Mutations in an antibody Fv designed against hydrogenase maturation factor HypA

The surface of HypA covered by the binder comprised a helix near the amino terminus and the neighbouring strands and loops, chiefly those near the carboxyl terminus. All structures and changes in binding reported here were predicted by computation, and none was measured.

Target sequence: MHELAVTESLLKTATEYALENDAKKVTSLNLLIGTLSGIVDDSVQFYWDMISADTICSQAKLNIERQPAKFKCQSCQTEYALDGELSPCPNCGSVNIRVIAGDEFLLQSIEIEK

Starting heavy and light chains: VH: QVQLQESGPGLVKPSETLSLTCTVSGGSSSRSLRRLGWIRQPPGKGLEWIGSIFRSELTYYNPSLKSRVTISVDTSKNQFSLKMNSMTAADTAVYYCARALRQKSKKNLIDLFYAFEYWGQGTLVTVSS VL: QSALTQPPSVSGAPGQRVAISCTGSSANFGRGGNVHWYQQLPRTAPKLLIYGNNKRPSGVPDRFSGSQSGTSASLVITGLQPEDEADYFCQSYVFAERTIVFGTGTKVTVL

The predicted pose of the binder on its target:
């Protein structure tokens, strides 16, 4: 459900920008999605394939760049990355941490065919 | 040069409907009403986005205002309009129309930015009994 | 509706450097996000100063620069001039909700 609303927003935005440029077709969407966003690639792809059919974006490729999770310990100010699991600060063991990257969802650009 | 000019009443009574228009002129395509938005600013306070229209019927609204706002275009008059129902004293503000950057394709690539490049001078709307 | 957080004011003497922060929620504001900045001189409409994090429109002096890292963006003014005394607003776009959000605003005072 959440992924459907996001995917609808992708289609609307890509279509509007393509039409502004007199495109005949949208061939690619370039996305940045954080690993902590709660957005699953397969769910976005599933909804995209469904809603983009019979549109200017039909069969457009989703190019997904994943932004790794990064944290900052609020106790010792250490910045660190994880492989997707939340853990205490590796320097001091504190659980007082803040996310500084990895929760993004952005459409950065589209590619078109004239 | 694109120019935007807001017009409408400076005074509105509580519970009544505000109607504002924005006239778009200048530039190479002055009759094209695309990527326009309404933004307001209460006296001494910050900017609040009301809503935008991109192309023809594609409109977006601030969720907190959506229930009482209508944004429209009239291409025959080259006008971009705001209608806001049920006005209260909290709606006293300077109302701006603005036009967002057009991102033209470069080698079939279009970068997406939502930034307002051109702004009207704004019009003060006071809600008072 | 949450606004982007900015300091209420900053000040500097002519020729100095000032920086204005803009901090958003982590959901749609981070690396790769696009933050825009507006200058609002007294009794005037906002003027686009920086777009796409760090790009200057034609006519904006190069002493204005922008950057973005994590959940924060920054506008830097070097060589501060008396005419830079104004309010400065950041702006982002929450893509999932198609919502435009402005910062709380920062008054720059030139001493």
């Amino acid at each position: 459900m959440h992924e459907l609303a996001v995917t609808e927003s992708l289609l609307k935005t890509a279509t509007e920008y393509a039409l502004e440029n007199d495109a005949k077709k949208v061939t690619s969407l370039n996305l940045l999605i954080g690993t902590l966003s709660g957005i699953v690639d397969d769910s976005v792809q599933f909804y995209w394939d469904m809603i983009s059919a019979d549109t200017i974006c039909s069969q457009a490729k989703l190019n997904i760049e994943r932004q790794p999770a990064k944290f900052k310990c609020q106790s010792c100010q250490t910045e660190y990355a994880l492989d997707g699991e939340l853990s205490p600060c590796p320097n001091c063991g504190s659980v007082n941490i803040r996310v500084i990257a990895g929760d993004e969802f952005l459409l950065q650009s589209i590619e078109i065919e004239k | 040069q694109v120019q935007l000019q807001e017009s409408g009443p400076g005074l509105v009574k509580p519970s009544e409907t505000l109607s504002l228009t924005c006239t778009v002129s200048g530039g190479s395509s002055s009759r094209s009403l695309r990527r326009l938005g309404w933004i307001r600013q209460p006296p001494g306070k910050g900017l609040e986005w009301i809503g935008s229209i991109f192309r023809s019927e594609l409109t977006y609204y601030n969720p907190s205002l959506k229930s009482r706002v209508t944004i429209s275009v009239d291409t025959s008059k080259n006008q971009f309009s705001l209608k806001m129902n049920s006005m209260t004293a909290a709606d006293t503000a300077v109302y701006y129309c603005a036009r967002a950057l057009r991102q033209k394709s470069k080698k079939n690539l279009i970068d997406l930015f939502y930034a307002f490049e051109y702004w009207g001078q704004g019009t003060l709307v006071t809600v008072s009994s | 509706q949450s606004a982007l957080t900015q300091p209420p004011s900053v000040s500097g003497a002519p020729g100095q450097r000032v920086a204005i922060s803009c901090t958003g929620s982590s959901a749609n504001f981070g690396r790769g996000g696009n933050v825009h900045w507006y200058q609002q001189l007294p009794r005037t409409a906002p003027k686009l100063l920086i777009y796409g994090n760090n790009k200057r429109p034609s006519g904006v002096p190069d002493r204005f620069s922008g950057s973005q890292s994590g959940t924060s963006a920054s506008l830097v003014i070097t060589g501060l001039q008396p005419e830079d005394e104004a309010d400065y607003f950041c702006q982002s776009y929450v893509f999932a909700e198609r919502t435009i959000v402005f910062g709380t605003g920062t008054k720059v005072t030139v001493l």

Residues were numbered sequentially along each chain, without an antibody numbering scheme. Binder residues are marked heavy or light, and all others belong to the target. In each round, a script introduced mutations into the best design so far, called the parent sequence.

Round 1 put methionine in place of heavy Gln103, which lay against target Tyr17 and made a backbone hydrogen bond to Asn21, and lysine in place of light Ser26, which hydrogen-bonded to Asp103. The variant was predicted to bind far less tightly than the parent sequence. No reliable complex emerged, so neither mutation could be singled out, although lysine might have seemed a natural partner for aspartate.

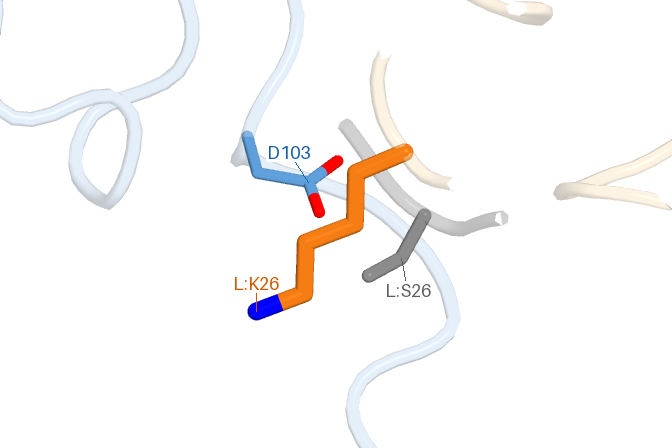
Lysine in place of light Ser26 near target Asp103, with the old side chain gray, the new one orange and target residues blue. Only one of the repeated predictions is pictured each time, with dashes for its possible hydrogen bonds; the text counts only contacts that most of the models share.

Round 2 introduced valine in place of heavy Leu109, which rested on target Ser109 and Glu111; arginine in place of heavy Phe113, whose backbone bonded to Tyr17; and leucine in place of light Gly33, which grazed Leu106. Predicted binding was severely impaired. The binder could not be placed with confidence, leaving the cause unresolved.

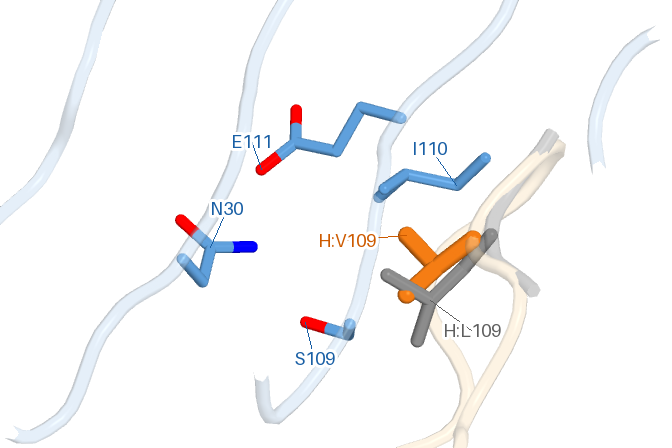
Valine in place of heavy Leu109, with target Asn30, Ser109, Ile110 and Glu111.

Round 3 tested tyrosine in place of heavy Phe113 and alanine in place of heavy Tyr114, which met target Tyr17 through a backbone hydrogen bond and side-chain packing, respectively. With these in place, the binder was expected to underperform the parent sequence by a wide margin. Its position was uncertain, but removing one ring and making the other more polar may have disturbed the packing around Tyr17.

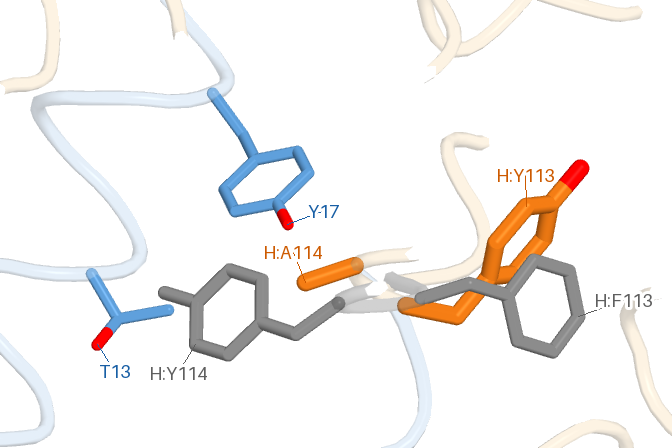
Tyrosine in place of heavy Phe113 and alanine in place of heavy Tyr114, with target Thr13 and Tyr17.

Round 4 placed proline in place of heavy Arg102, which held target Glu20 by a salt bridge and a hydrogen bond to its backbone, and tyrosine in place of heavy Gln103, the neighbour of Tyr17 and Asn21. The variant was predicted to associate less readily than the parent sequence. No dependable model resulted. Proline cannot form that salt bridge and restricts the backbone, either of which could have contributed.

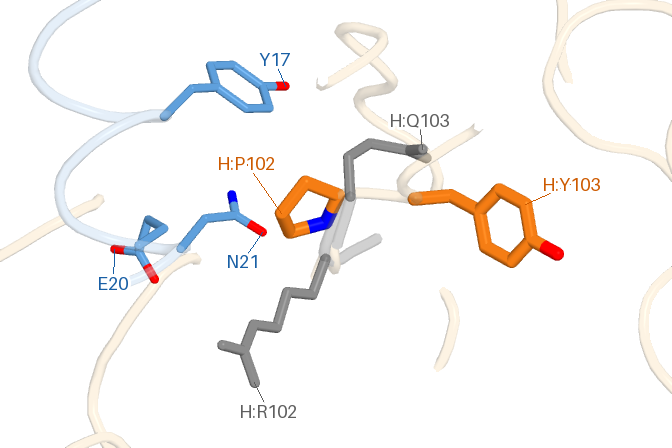
Proline in place of heavy Arg102 and tyrosine in place of heavy Gln103, with target Tyr17, Glu20 and Asn21.

Round 5 used serine in place of heavy Leu58, which leaned on target Glu16, and glycine in place of heavy Asn108, which touched Ile112 and paired with its backbone. By prediction, this was a far better binder than the parent sequence, and both mutations were carried forward. Heavy Ser58 hydrogen-bonded to Glu16, heavy Gly108 kept the backbone pairing, and heavy Arg55 gained a salt bridge to Glu20. A hydroxyl plausibly suited the carboxylate better than leucine had, and glycine may have eased the loop against the strand, but their contributions were not separated.

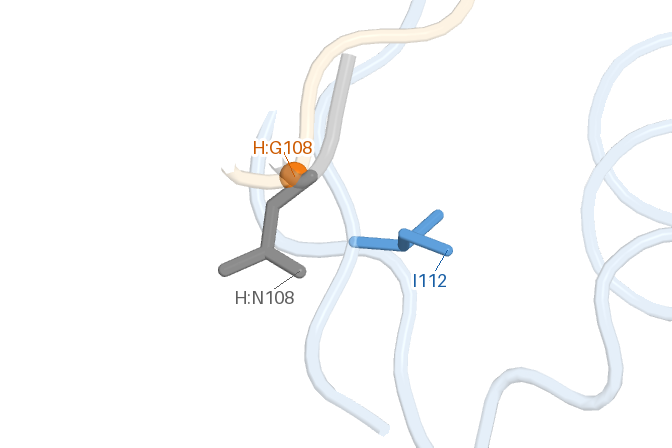
Glycine in place of heavy Asn108, beside target Ile112.

Round 6 introduced histidine in place of heavy Arg34, a salt-bridge partner of target Glu20, and tryptophan in place of heavy Tyr114, now only brushing Tyr17. Modelled binding persisted essentially unchanged, and the parent sequence was retained. Histidine touched and hydrogen-bonded to Glu20, while heavy Arg31 supplied a new salt bridge there, perhaps compensating. Tryptophan remained at the margin.

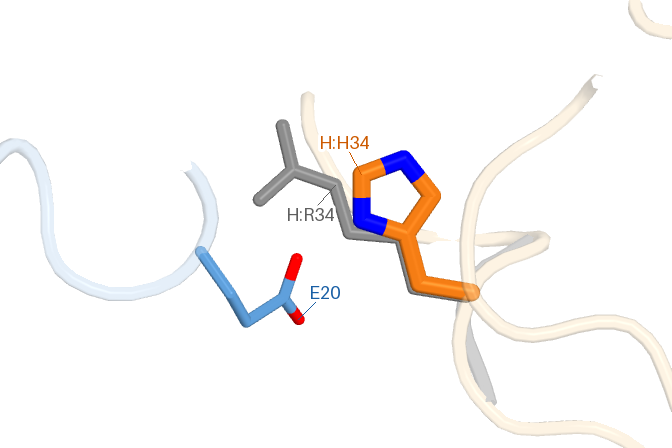
Histidine in place of heavy Arg34, beside target Glu20.

Round 7 restored leucine in place of heavy Ser58, the hydrogen-bond partner of target Glu16, and put leucine in place of heavy Phe113, whose backbone bonded to Tyr17. The complex was computed to be much weaker than that of the parent sequence. Heavy Leu58 lay against Lys12 and Glu16 without a hydrogen bond, and heavy Arg55 lost its bridge to Glu20. This fitted a preference for serine at heavy position 58, although heavy Leu113, while keeping its backbone bond, could also have been responsible.

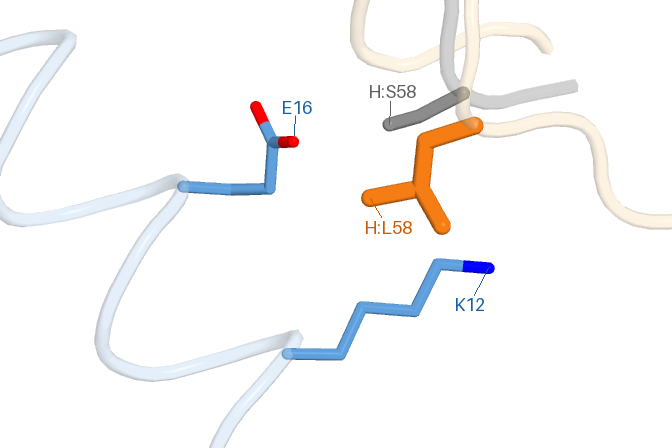
Leucine in place of heavy Ser58, with target Lys12 and Glu16.

Round 8 tested aspartate in place of heavy Gly108, backbone-paired with target Ile112, and threonine in place of heavy Leu112, which paired with the Gln108 backbone and nestled against Tyr17 and the strand from Leu107 to Ile110. Predicted binding deteriorated sharply, and no trustworthy arrangement was found. Both mutations brought polar groups toward largely hydrophobic neighbours, a possible explanation.

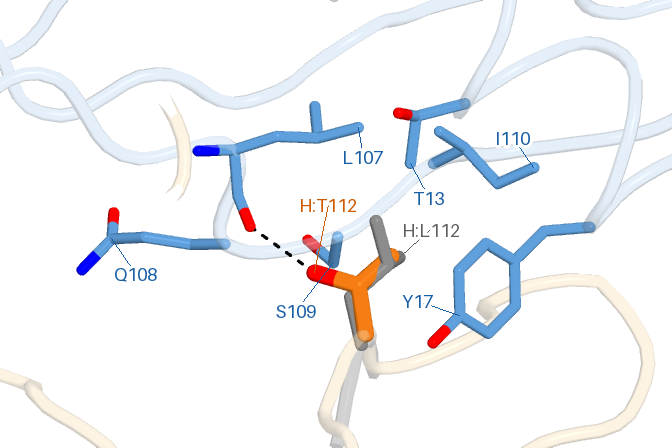
Threonine in place of heavy Leu112, with target Thr13, Tyr17 and Leu107 through Ile110.

Round 9 put lysine in place of heavy Tyr114 and arginine in place of light Gly30, which had only glancing contact with target Tyr17 and Glu104, respectively. The resulting binder was expected to fall far short of the parent sequence. It had no well-defined position, and such faint original contacts did not explain the loss.

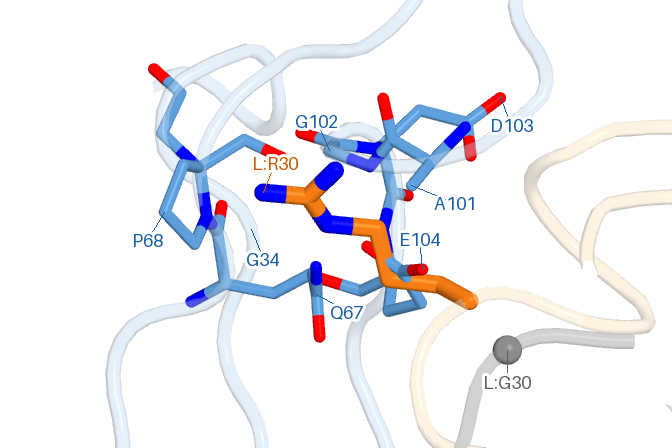
Arginine in place of light Gly30, overlaid on the parent pose, with target Gln67 and Ala101 through Glu104.

Round 10 introduced isoleucine in place of heavy Arg55, which touched target Leu19 and bridged to Glu20, and tyrosine in place of heavy Leu112, seated between Tyr17 and the strand. Association was predicted to be less favorable than for the parent sequence. Isoleucine settled against Glu16 and Leu19, but tyrosine only skimmed Tyr17 and lost the Gln108 backbone pairing. Heavy Leu109 also left the strand, suggesting that the ring was too bulky for this site.

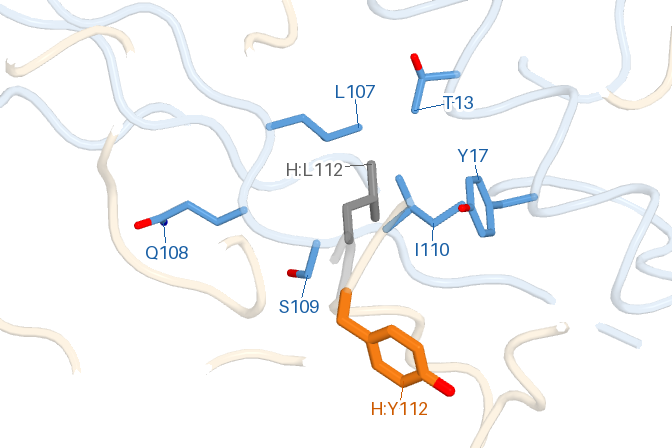
Tyrosine in place of heavy Leu112, with target Thr13, Tyr17 and Leu107 through Ile110.

Round 11 used proline in place of light Arg31, which formed a salt bridge with target Glu65 and a backbone hydrogen bond to Gln108, and histidine in place of light Gly33, which had no consistent contact. The variant was predicted to be a better binder, and it became the parent sequence. Proline rested against Gln67 and Ala101, and histidine against Glu104. The added packing, perhaps with a stiffer loop, apparently outweighed the lost polar bonds.

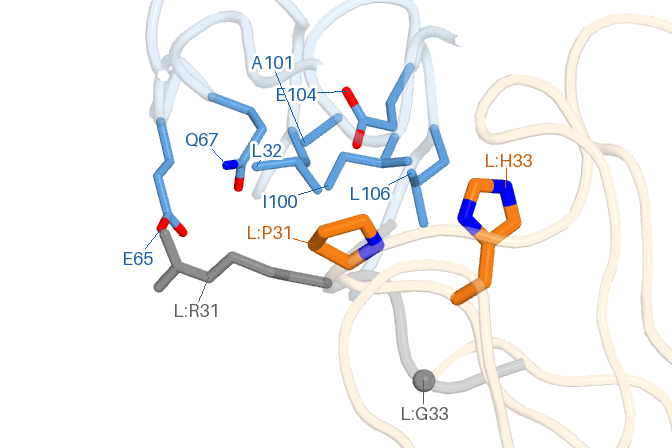
Proline in place of light Arg31 and histidine in place of light Gly33, with target Glu65, Gln67, Ala101 and Glu104.

Round 12 combined lysine in place of heavy Arg55, still contacting target Leu19 and Glu20; glycine in place of light Ala96, which grazed Ser9 and Phe105; and threonine in place of light Arg98, which sat near the like charge of Lys12. Predicted binding weakened greatly. Lysine bridged to Glu16 instead, glycine made a backbone bond to Ser9, threonine made no lasting contact, and light His33 left Glu104. Removing an apparent repulsion thus did not suffice, and the contacts identified no single cause.

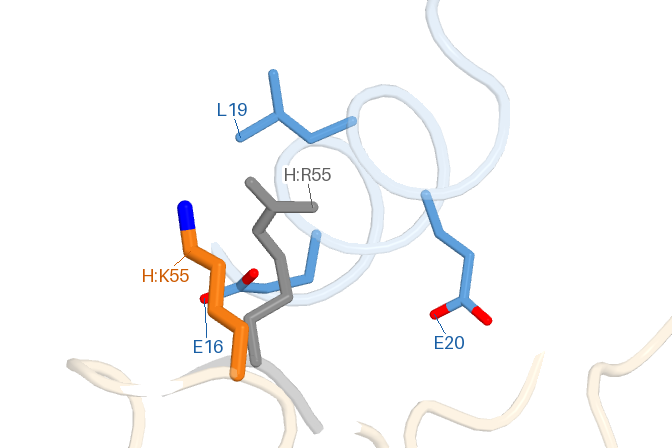
Lysine in place of heavy Arg55, with target Glu16, Leu19 and Glu20.

Round 13 tested asparagine in place of heavy Arg35, salt-bridged to target Glu20; methionine in place of heavy Phe54, which covered Glu16 and Tyr17; and phenylalanine in place of heavy Tyr114, at the edge of Tyr17. The complex was modelled as less tight than that of the parent sequence. Methionine kept both contacts and phenylalanine met Tyr17 more fully, but asparagine offered Glu20 only a hydrogen bond, and heavy Arg55 lost its bridge. Reduced charge pairing was a plausible cause.

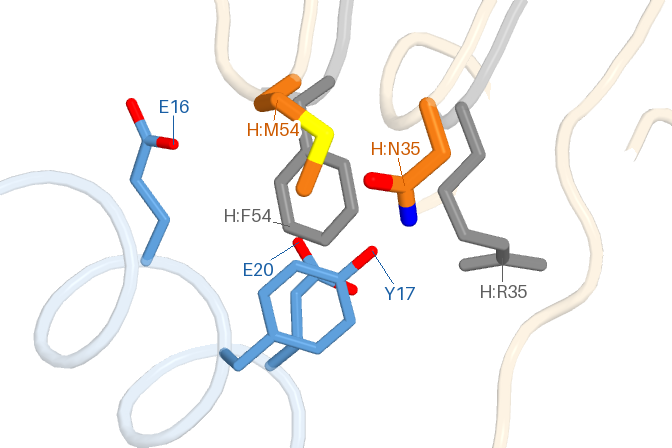
Asparagine in place of heavy Arg35 and methionine in place of heavy Phe54, with target Glu16, Tyr17 and Glu20.

Round 14 put threonine in place of heavy Leu112, lodged between target Tyr17 and the strand, and tyrosine in place of light Phe95, which contacted Ser9, Leu10, Thr13 and Phe105 through Leu107. Computed binding was impaired. Threonine made no stable contact, and tyrosine lost Ser9 and Leu10. Heavy Lys106 now paired with the Ile112 backbone and heavy Gly108 with that of Ile110, suggesting that the loop had slipped along the strand without its hydrophobic anchor.

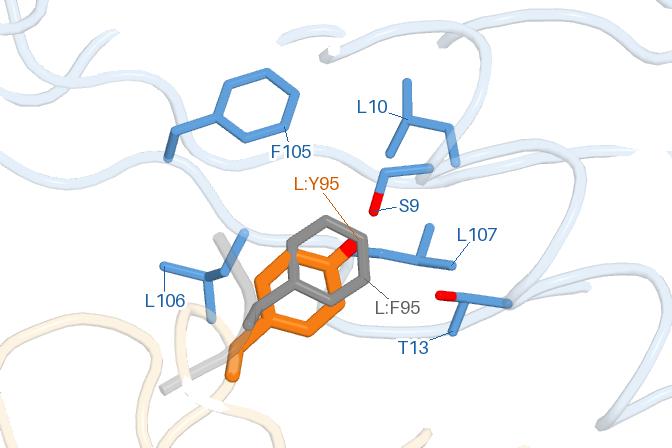
Tyrosine in place of light Phe95, with target Ser9, Leu10, Thr13 and Phe105 through Leu107.

Round 15 introduced asparagine in place of heavy Arg35, a partner of target Glu20; histidine in place of heavy Tyr60, which touched Lys12 and hydrogen-bonded to Glu16; and glutamate in place of heavy Leu112, beside Tyr17 and the strand. This binder was expected to underperform the parent sequence badly. No credible complex was obtained, though burying a carboxylate among hydrophobic residues while surrendering a salt bridge would probably be costly.

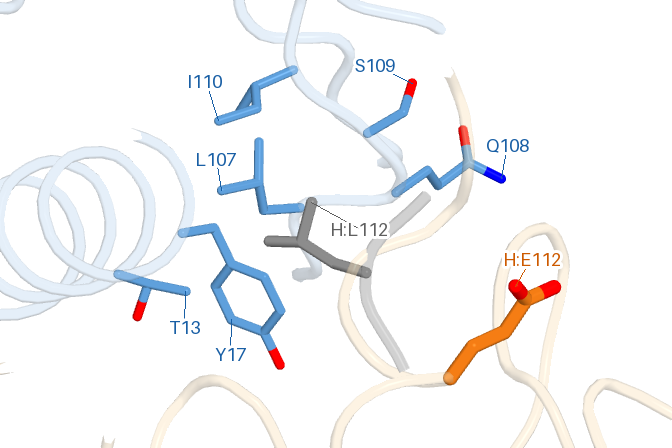
Glutamate in place of heavy Leu112, overlaid on the parent pose, with target Thr13, Tyr17 and Leu107 through Ile110.

Round 16 used isoleucine in place of heavy Arg31 and lysine in place of heavy Arg35, which bridged to target Asp22 and Glu20, respectively. The variant was predicted to associate far less readily than the parent sequence. Neither new residue held a contact, and heavy Arg34 and Arg55 also lost Glu20. The arginines may have worked as a group, with lysine's charge alone unable to sustain it.

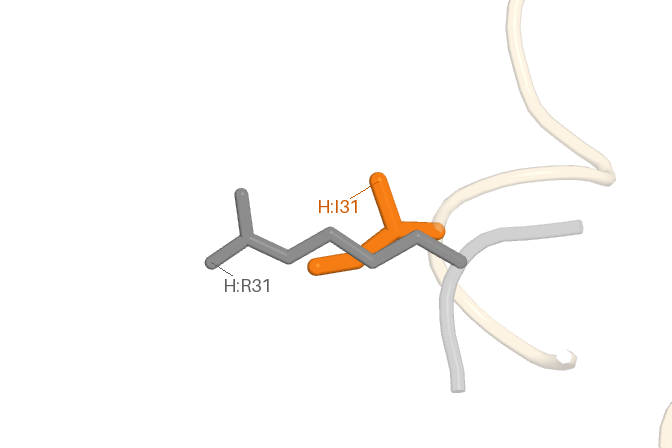
Isoleucine in place of heavy Arg31, with the parent binder overlaid on the new pose and no target residue near enough to draw.

Round 17 put isoleucine in place of each of heavy Arg55, Tyr60 and Leu112. The first had contacted target Leu19 and Glu20, the second Lys12 and Glu16, and the third Tyr17 and the strand. The variant was predicted to be a better binder than the parent sequence, and all three mutations were kept. Heavy Ile55 lay against Glu16 and Leu19, heavy Ile60 made no persistent contact, and heavy Ile112 preserved the packing and backbone pairing while adding side-chain contact with Gln108. Since heavy Ile55 had also appeared in round 10, the tyrosine at heavy position 112 was the likelier liability there, although other differences prevented a clean comparison.

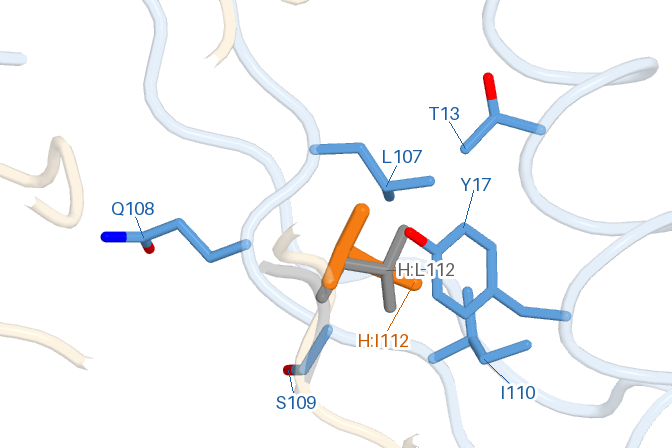
Isoleucine in place of heavy Leu112, with target Thr13, Tyr17 and Leu107 through Ile110.

The round 17 variant was the best overall, with a confidently modelled interface and far better predicted binding than the starting design. It carried heavy Ile55, Ser58, Ile60, Gly108 and Ile112, and light Pro31 and His33.

Final heavy and light chains: VH: QVQLQESGPGLVKPSETLSLTCTVSGGSSSRSLRRLGWIRQPPGKGLEWIGSIFISESTIYNPSLKSRVTISVDTSKNQFSLKMNSMTAADTAVYYCARALRQKSKKGLIDIFYAFEYWGQGTLVTVSS VL: QSALTQPPSVSGAPGQRVAISCTGSSANFGPGHNVHWYQQLPRTAPKLLIYGNNKRPSGVPDRFSGSQSGTSASLVITGLQPEDEADYFCQSYVFAERTIVFGTGTKVTVL

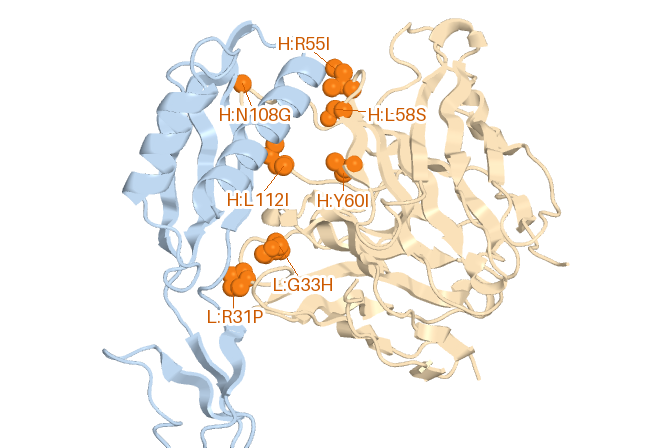
The final complex, with the target pale blue, the binder pale orange and side chains differing from the start shown as orange spheres.

Although no mutation was tested alone, the predictions favored a heavy-chain loop paired with the backbone of target Gln108, Ile110 and Ile112, with glycine at heavy position 108 and branched hydrophobic residues at heavy positions 110 and 112 against Tyr17. Along the helix, they favored arginines at heavy positions 31, 35 and 102 facing Asp22 and Glu20, and serine at heavy position 58 beside Glu16. Heavy position 34 accommodated histidine, and heavy position 55 needed no charge. On the light chain, they favored Phe95 between helix and strand, with Pro31 and His33 packed near target Gln67 and Glu104. They argued against polar, charged or bulky aromatic residues at heavy position 112 and, more tentatively, against replacing heavy Arg35, heavy Phe113 or light Phe95, or removing the ring at heavy position 114.